# Design review: a minibinder against a 2Fe-2S ferredoxin

The binder covered an acidic helix, its exposed hydrophobic side chains and the neighbouring loops of a 2Fe-2S ferredoxin from Alphaproteobacteria. Every structure and binding effect described here was computed, not measured.

Target sequence: MPKITFALPDGKERTCSANEGLSLMEVALQNALPGIIAECNGSAACATCHVIVEDALAAMLDPISEHENDMLEFTAAARQPGSRLSCQIRVDDRLDGAIVRIPAEA

Starting binder, 92 residues: SMELLRFLRRQGLSPRQLVDLEMRLLRRAFGPNASDRSYRRIERLLRRMSREDLIIHHVSAVDIIPNGRRQGKSPQRIMDFIIANAEFMLAQ

Predicted starting complex, target first:
């Protein structure tokens, strides 16, 4: 079972065991992590599940869709390198040991 | 916000009322700074949506507008994306 560490807006970290097949958004919601709102419940129709992934993880993920890429221009926290919508990232063994940041609200 | 989402789900607004609600938001936000073609386009798309999708799109637009402004996007760029989001939702 992959273990994923979320760096929280307050500067603390939470390491979560994540079932394969869940999205990172679902893992964050199951663990009641702050900063993930998920207004559209992971349909990518909103900008409320913004996370930042490290470069090594970003390089392993499927290419970002055009729609997700555009939605990331409208997140509450400004887009930066590694910004993704957490609902669009599925947990598998490649995510074991990953560090994912939940940005602080602007 | 989740508060707005929950509020709209509890209201007995018809799809037509939800379309009108969003059209008022957009016209207040953009006025003449979005084209007449943009307003006609988004209204046509909204009229094709289910009640639940209208609520989700509206709640998203309420966030998209101030987020886009804060990040320096032009009014037309923000409107174009609101339209694109409706197109995306209908294609799902």
């Amino acid at each position: 079972m992959p273990k994923i560490t979320f760096a929280l807006p307050d500067g603390k970290e939470r390491t979560c065991s994540a079932n394969e097949g869940l999205s990172l958004m679902e893992v964050a919601l199951q663990n009641a992590l702050p900063g993930i709102i998920a207004e559209c419940n992971g349909s990518a129709a909103c900008a409320t599940c913004h996370v930042i992934v490290e470069d090594a993880l970003a390089a392993m993920l499927d290419p970002i869709s055009e729609h997700e890429n555009d939605m990331l221009e409208f997140t509450a926290a400004a887009r930066q390198p590694g910004s993704r919508l957490s609902c669009q990232i599925r947990v598998d063994d490649r995510l074991d040991g990953a560090i994912v940041r939940i940005p602080a609200e602007a | 916000s989740m508060e707005l989402l929950r509020f709209l789900r509890r209201q007995g607004l018809s799809p037509r009322q939800l379309v009108d609600l969003e059209m008022r938001l957009l016209r207040r936000a953009f006025g003449p700074n979005a084209s007449d073609r943009s307003y006609r386009r988004i209204e046509r798309l909204l009229r094709r949506m289910s009640r639940e999708d209208l609520i989700i799109h509206h709640v998203s637009a309420v966030d998209i507008i101030p987020n886009g402004r804060r990040q320096g996007k032009s009014p037309q760029r923000i409107m174009d994306f609101i339209i694109a989001n409706a197109e995306f939702m209908l294609a799902q």

Binder helices 4 and 5 made most of the contacts, facing target Ile37 to Cys46 and Glu66 to Ala76. Each variant was built on the incumbent, the best design so far.

## 1. V59T, A84K

Binder Val59 (helix 4) rested against target Glu39, while Ala84 (helix 5) grazed target His67. Predicted target engagement improved relative to the start, and both substitutions were kept. Thr59 retained its contact, and Lys84 formed salt bridges with target Glu66 and Asp70. Charge pairing was the likelier contributor, though neither substitution was tested alone.

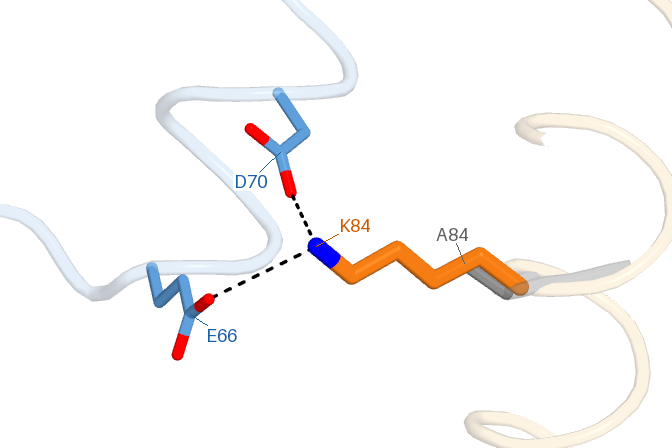
A84K near target Glu66 and Asp70, with the old side chain gray, the new orange and target residues blue. In every panel, a dashed line is a polar contact in that particular model; the text goes by what most predictions agree on, which may be fewer bonds.

## 2. M2R, F81L

Binder Met2 (helix 1) touched target Ile37 and Glu39; Phe81 (helix 5) covered target His67, Asp70, Met71 and Phe74. The pair appeared to impair predicted binding and was dropped. Arg2 lost target Glu39 and Leu81 lost target His67, so poorer packing at either site may have mattered.

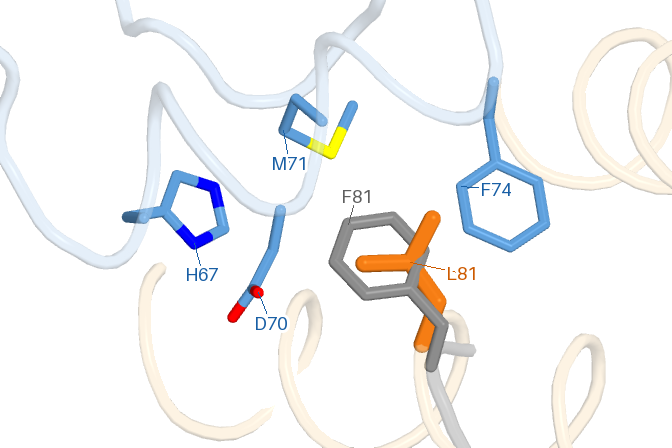
F81L beside target His67, Asp70, Met71 and Phe74.

## 3. K84G, N85H

On binder helix 5, Lys84 paired with target Glu66 and Asp70, and Asn85 hydrogen-bonded to target His67 and the Ala45 backbone. The model indicated greatly impaired binding, and the incumbent stayed. No reliable pose emerged. Glycine removed a charge and may have loosened the helix, while histidine may have been too bulky.

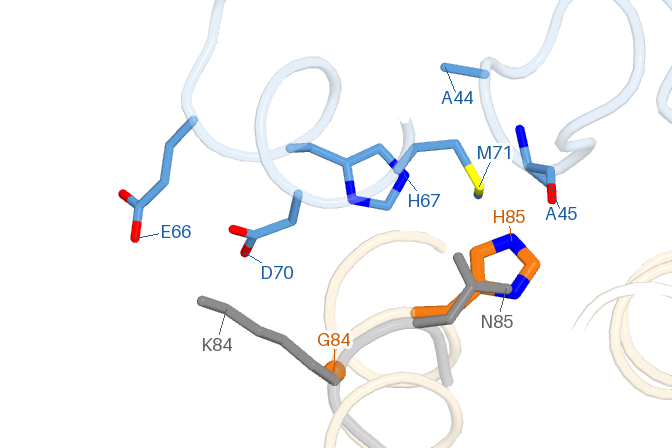
N85H and K84G near target Ala45, Glu66, His67 and Asp70.

## 4. D63G, N85Y, F88W

Binder Asp63 (helix 4) lay near like-charged target Glu39. On helix 5, Asn85 bonded to target Ala45 and His67, and Phe88 touched target Ala44 and His67. With these substitutions, modelled binding dropped sharply, and none was kept. Gly63 made no steady contact, Trp88 kept the same partners, and Tyr85 lost the bond to target His67. Packing was also lost elsewhere, suggesting that the larger rings displaced the binder.

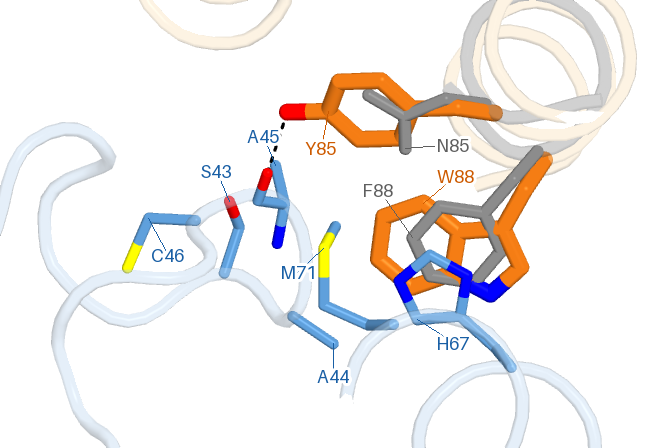
N85Y and F88W near target Ala44, Ala45, His67 and Met71.

## 5. T59V, P66R, N67V

On binder helix 4, Thr59 touched target Glu39, Pro66 had no steady partner, and Asn67 lay along target Phe74 to Ala76, hydrogen-bonding to the Phe74 backbone. The predicted effect on binding was positive, making this the incumbent. Val59 still touched target Glu39, Val67 met target Phe74 and Thr75, and Arg66 remained free. Polar contacts were lost, so the interface did not readily explain the gain; removing proline may have steadied the helix.

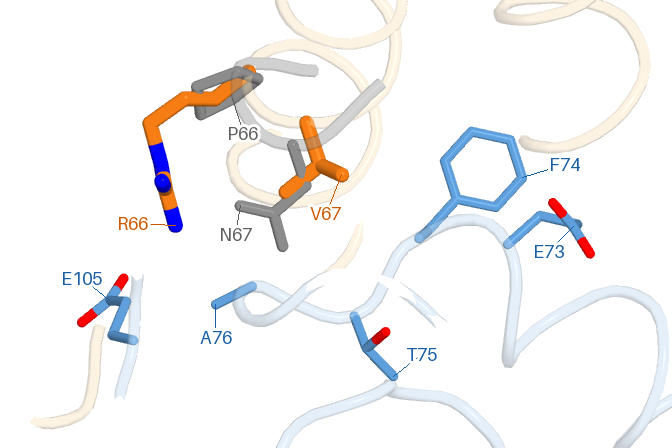
N67V and P66R near target Phe74, Thr75 and Ala76.

## 6. L5M, F81R, F88Y

Binder Leu5 (helix 1) grazed target Glu39, Phe81 covered the target helix, and Phe88 touched target Ala44 and His67. Predicted engagement fell far below that of the incumbent, which stayed. The binder could not be placed reliably, perhaps because arginine put a charge against target Met71 and Phe74.

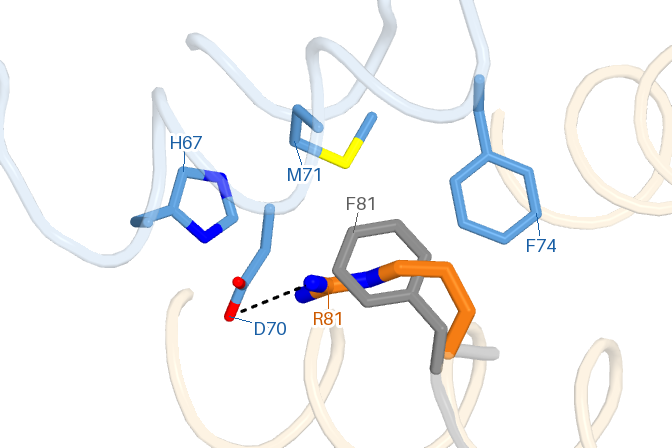
F81R beside target His67, Asp70, Met71 and Phe74.

## 7. V59N, S60N, F88V, M89L

On binder helix 4, Val59 touched target Glu39, and Ser60 hydrogen-bonded to the target Ala45 backbone. On helix 5, Phe88 and Met89 covered target Ala44 and Ala45. The substitutions appeared to impair predicted binding severely and were discarded. Without a dependable pose, crowding at binder position 60 was only one possible cause.

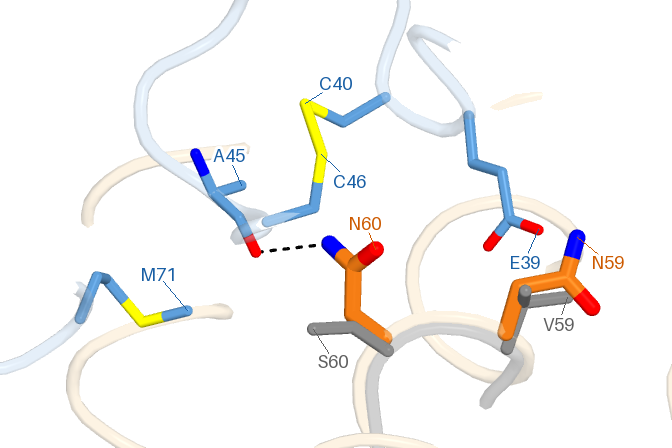
S60N and V59N near target Glu39, Cys40 and Ala45.

## 8. S1N, M2H, I64V, F88L

The binder's N-terminal Ser1 and Met2 met target Glu39, Ile64 (helix 4) touched target Phe74, and Phe88 touched target Ala44 and His67. The model returned much weaker binding, so the incumbent stood. The new residues kept those partners, but binder Val59 and Ser60 lost packing. Smaller side chains at 64 and 88 may have fitted less snugly.

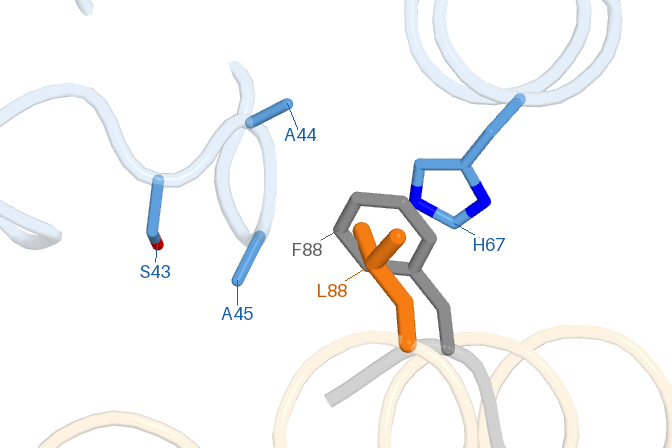
F88L near target Ala44 and His67.

## 9. I64L, K73N

Binder Ile64 and Lys73, in the loop after helix 4, both leaned on target Phe74. With this pair, modelled binding fell steeply, and neither was kept. Leu64 retained its contact, Asn73 disengaged, and binder Ser60 lost target Cys46. Poorer coverage of the target's Phe74 ring was a plausible cause.

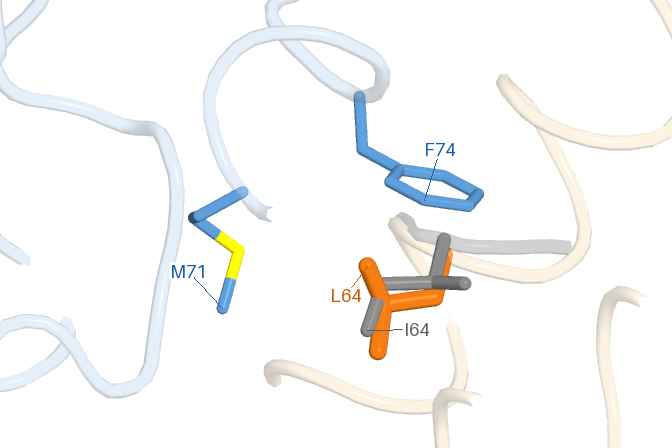
I64L beside target Met71 and Phe74.

## 10. R70N, K73L

Binder Arg70 (helix 4) hydrogen-bonded to the target Ala76 backbone, and Lys73 touched target Phe74. The predicted effect on binding was about neutral, leaving the incumbent in place. Asn70 lost the bond while Leu73 preserved the packing, suggesting that leucine could stand in for lysine's hydrocarbon stem.

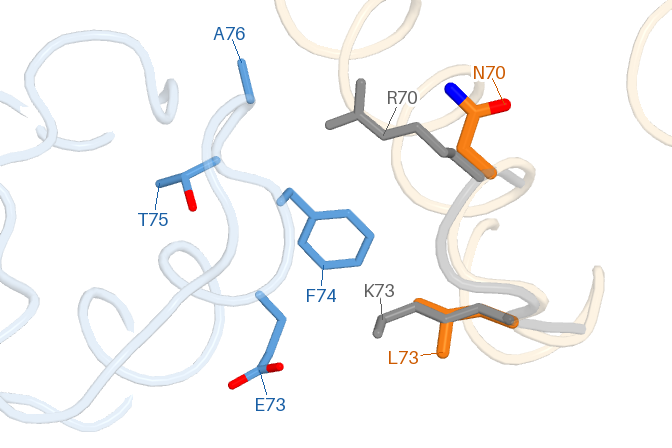
K73L and R70N near target Phe74 and Ala76.

## 11. F7D, R28E, Q71K, F81I

Binder Phe7 (helix 1), Arg28 (helix 2) and Gln71 (helix 4) had no steady target partners; Phe81 covered target His67, Asp70, Met71 and Phe74. Predicted engagement improved relative to the incumbent, and all four substitutions were carried forward.

Lys71 hydrogen-bonded to the target backbone at Glu73, Thr75 and Ala77, and Ile81 kept target Asp70 and Phe74. Asp7 and Glu28 stayed unengaged. Binder Lys73 gained a salt bridge to target Glu73, and binder Arg77 to target Asp70 and Glu73, although binder Lys84 lost target Glu66. Lysine probably suited the carbonyls at the target helix's end, and the smaller isoleucine may have let neighbouring charges approach.

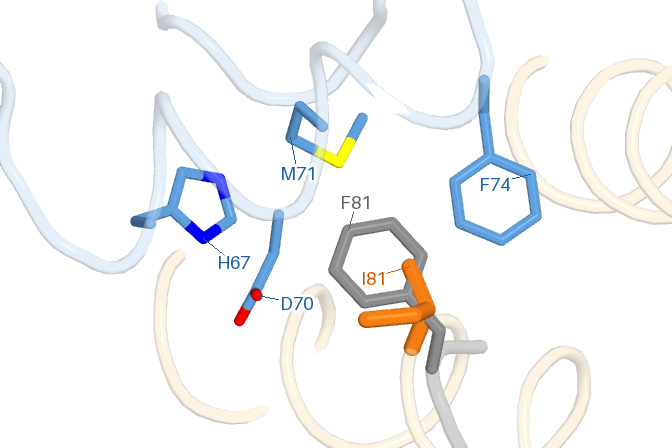
F81I beside target His67, Asp70, Met71 and Phe74.

## 12. S60E, I81V, K84G

Binder Ser60 bonded to target Ala45, Ile81 touched target Asp70 and Phe74, and Lys84 paired with that aspartate. The substitutions appeared to weaken predicted binding greatly and were dropped. Glu60 only brushed target Cys40 and Ala45, while Val81 and Gly84 both lost target Asp70. Those losses, plus added negative charge near an acidic surface, probably contributed.

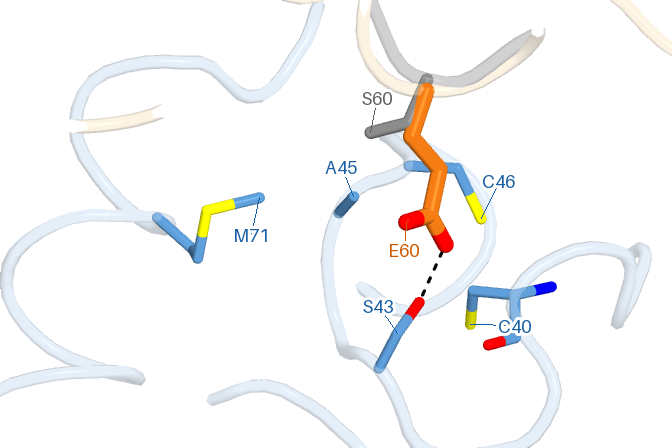
S60E near target Cys40, Ala45 and Cys46.

## 13. L5F, K71Q

Binder Leu5 grazed target Glu39, and Lys71 bonded to the target backbone at Glu73, Thr75 and Ala77. The model indicated impaired binding, and the incumbent stayed. Phe5 remained marginal, Gln71 kept only the bond to target Glu73, and binder Lys84 lost its salt bridge. This supported a role for lysine at 71 without isolating it.

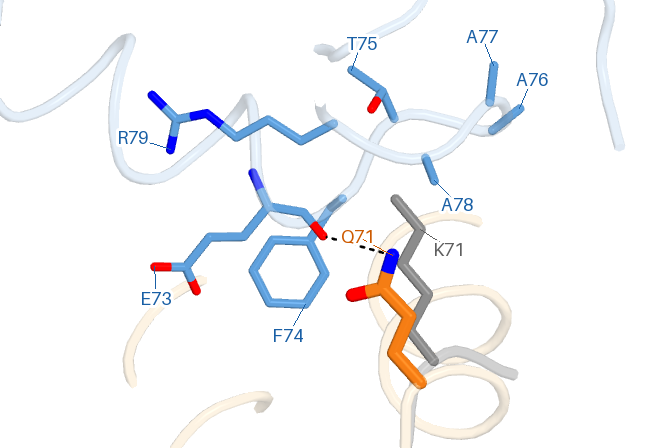
K71Q near target Glu73, Thr75 and Ala77.

## 14. S60L, N85V

Binder Ser60 and Asn85 both hydrogen-bonded to the target Ala45 backbone, and Asn85 also to target His67. With this pair, modelled binding dropped sharply, and neither was kept. Leu60 lay against target Cys40, Ala45 and Cys46, and Val85 against target Ala45 and Met71. Hydrophobic contact apparently could not replace the hydrogen bonds.

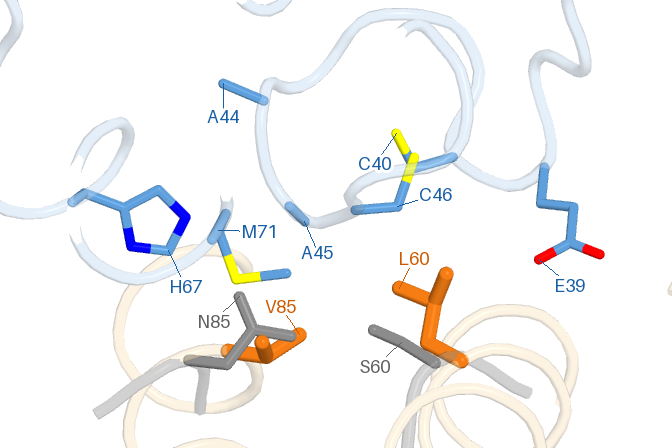
N85V and S60L near target Cys40, Ala45, His67 and Met71.

## 15. I56L, K73T, F88D

Binder Ile56 (helix 4) touched target Cys40, Lys73 engaged target Glu73 and Phe74, and Phe88 covered target Ala44 and His67. The predicted effect on binding was strongly negative, so the incumbent stood. No trustworthy pose resulted. Losing a positive charge and trading a ring for a carboxylate probably suited this acidic target poorly.

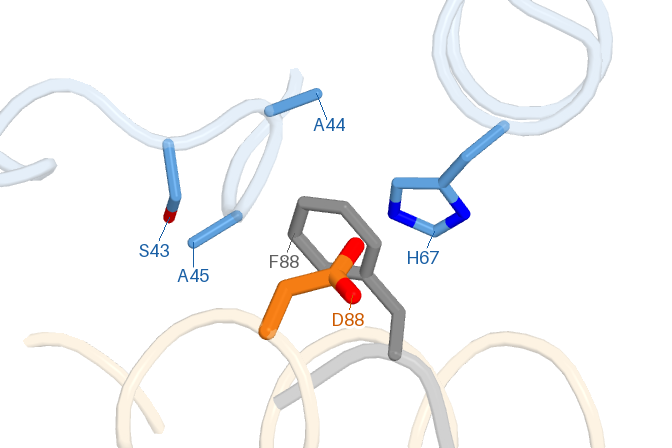
F88D near target Ala44 and His67.

## 16. V59H, N85M

Binder Val59 touched target Glu39, and Asn85 engaged target Ala45, His67 and Met71. Predicted engagement was greatly reduced relative to the incumbent, which stayed. His59 gained a hydrogen bond to target Glu39, but Met85 merely touched target Ala45, again pointing to asparagine's hydrogen bonds as important.

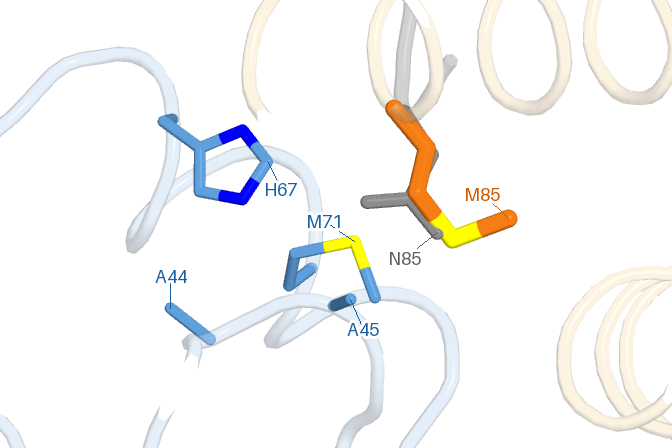
N85M near target Ala45, His67 and Met71.

## 17. R77K, I81K, F88N, M89V

On binder helix 5, Arg77 paired with target Asp70 and Glu73, Ile81 touched target Asp70 and Phe74, and Phe88 and Met89 covered target Ala44 and Ala45. The substitutions appeared to impair predicted binding severely and were discarded. The pose was uncertain; making this hydrophobic face polar was a likely cause.

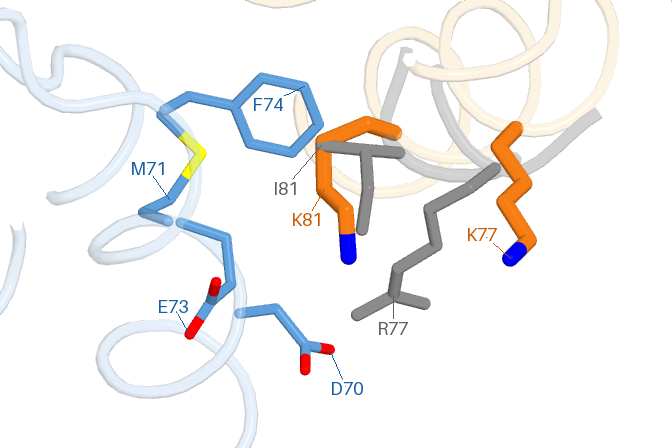
I81K and R77K near target Asp70, Glu73 and Phe74.

## What the predictions favored

Variant 11 was the best design, with a confidently modelled interface and far better predicted binding than the start. It carried F7D, R28E, P66R, N67V, Q71K, F81I and A84K; position 59 had returned to valine.

Final binder: SMELLRDLRRQGLSPRQLVDLEMRLLREAFGPNASDRSYRRIERLLRRMSREDLIIHHVSAVDIIRVGRRKGKSPQRIMDIIIKNAEFMLAQ

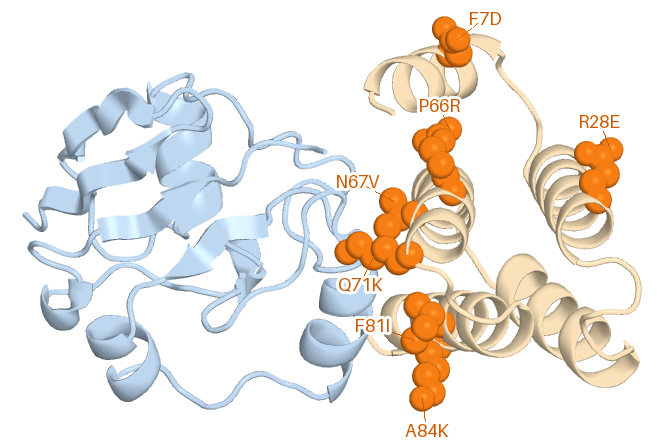
The final complex, with the target pale blue, the binder pale orange and side chains differing from the start as orange spheres.

The predictions favored compact hydrogen-bonding residues, binder Ser60 and Asn85, against the target Ala45 backbone. Around them they favored hydrophobic cover: binder Ile64, Val67 and Ile81 on target Phe74, and binder Met2, Ile56, Val59, Phe88 and Met89 along the target's Ile37 to Ala45 loop. Positive binder residues completed the interface, with Lys71 meeting the target backbone and Lys73, Arg77 and Lys84 facing target Asp70 and Glu73, though leucine at 73 was tolerated in an earlier background.

Because substitutions always came in groups, these preferences remained inferences. The predictions argued against replacing binder Ser60, Asn85 or Phe88, placing a charge at 81 or glycine at 84, and adding acidic side chains to the binding face.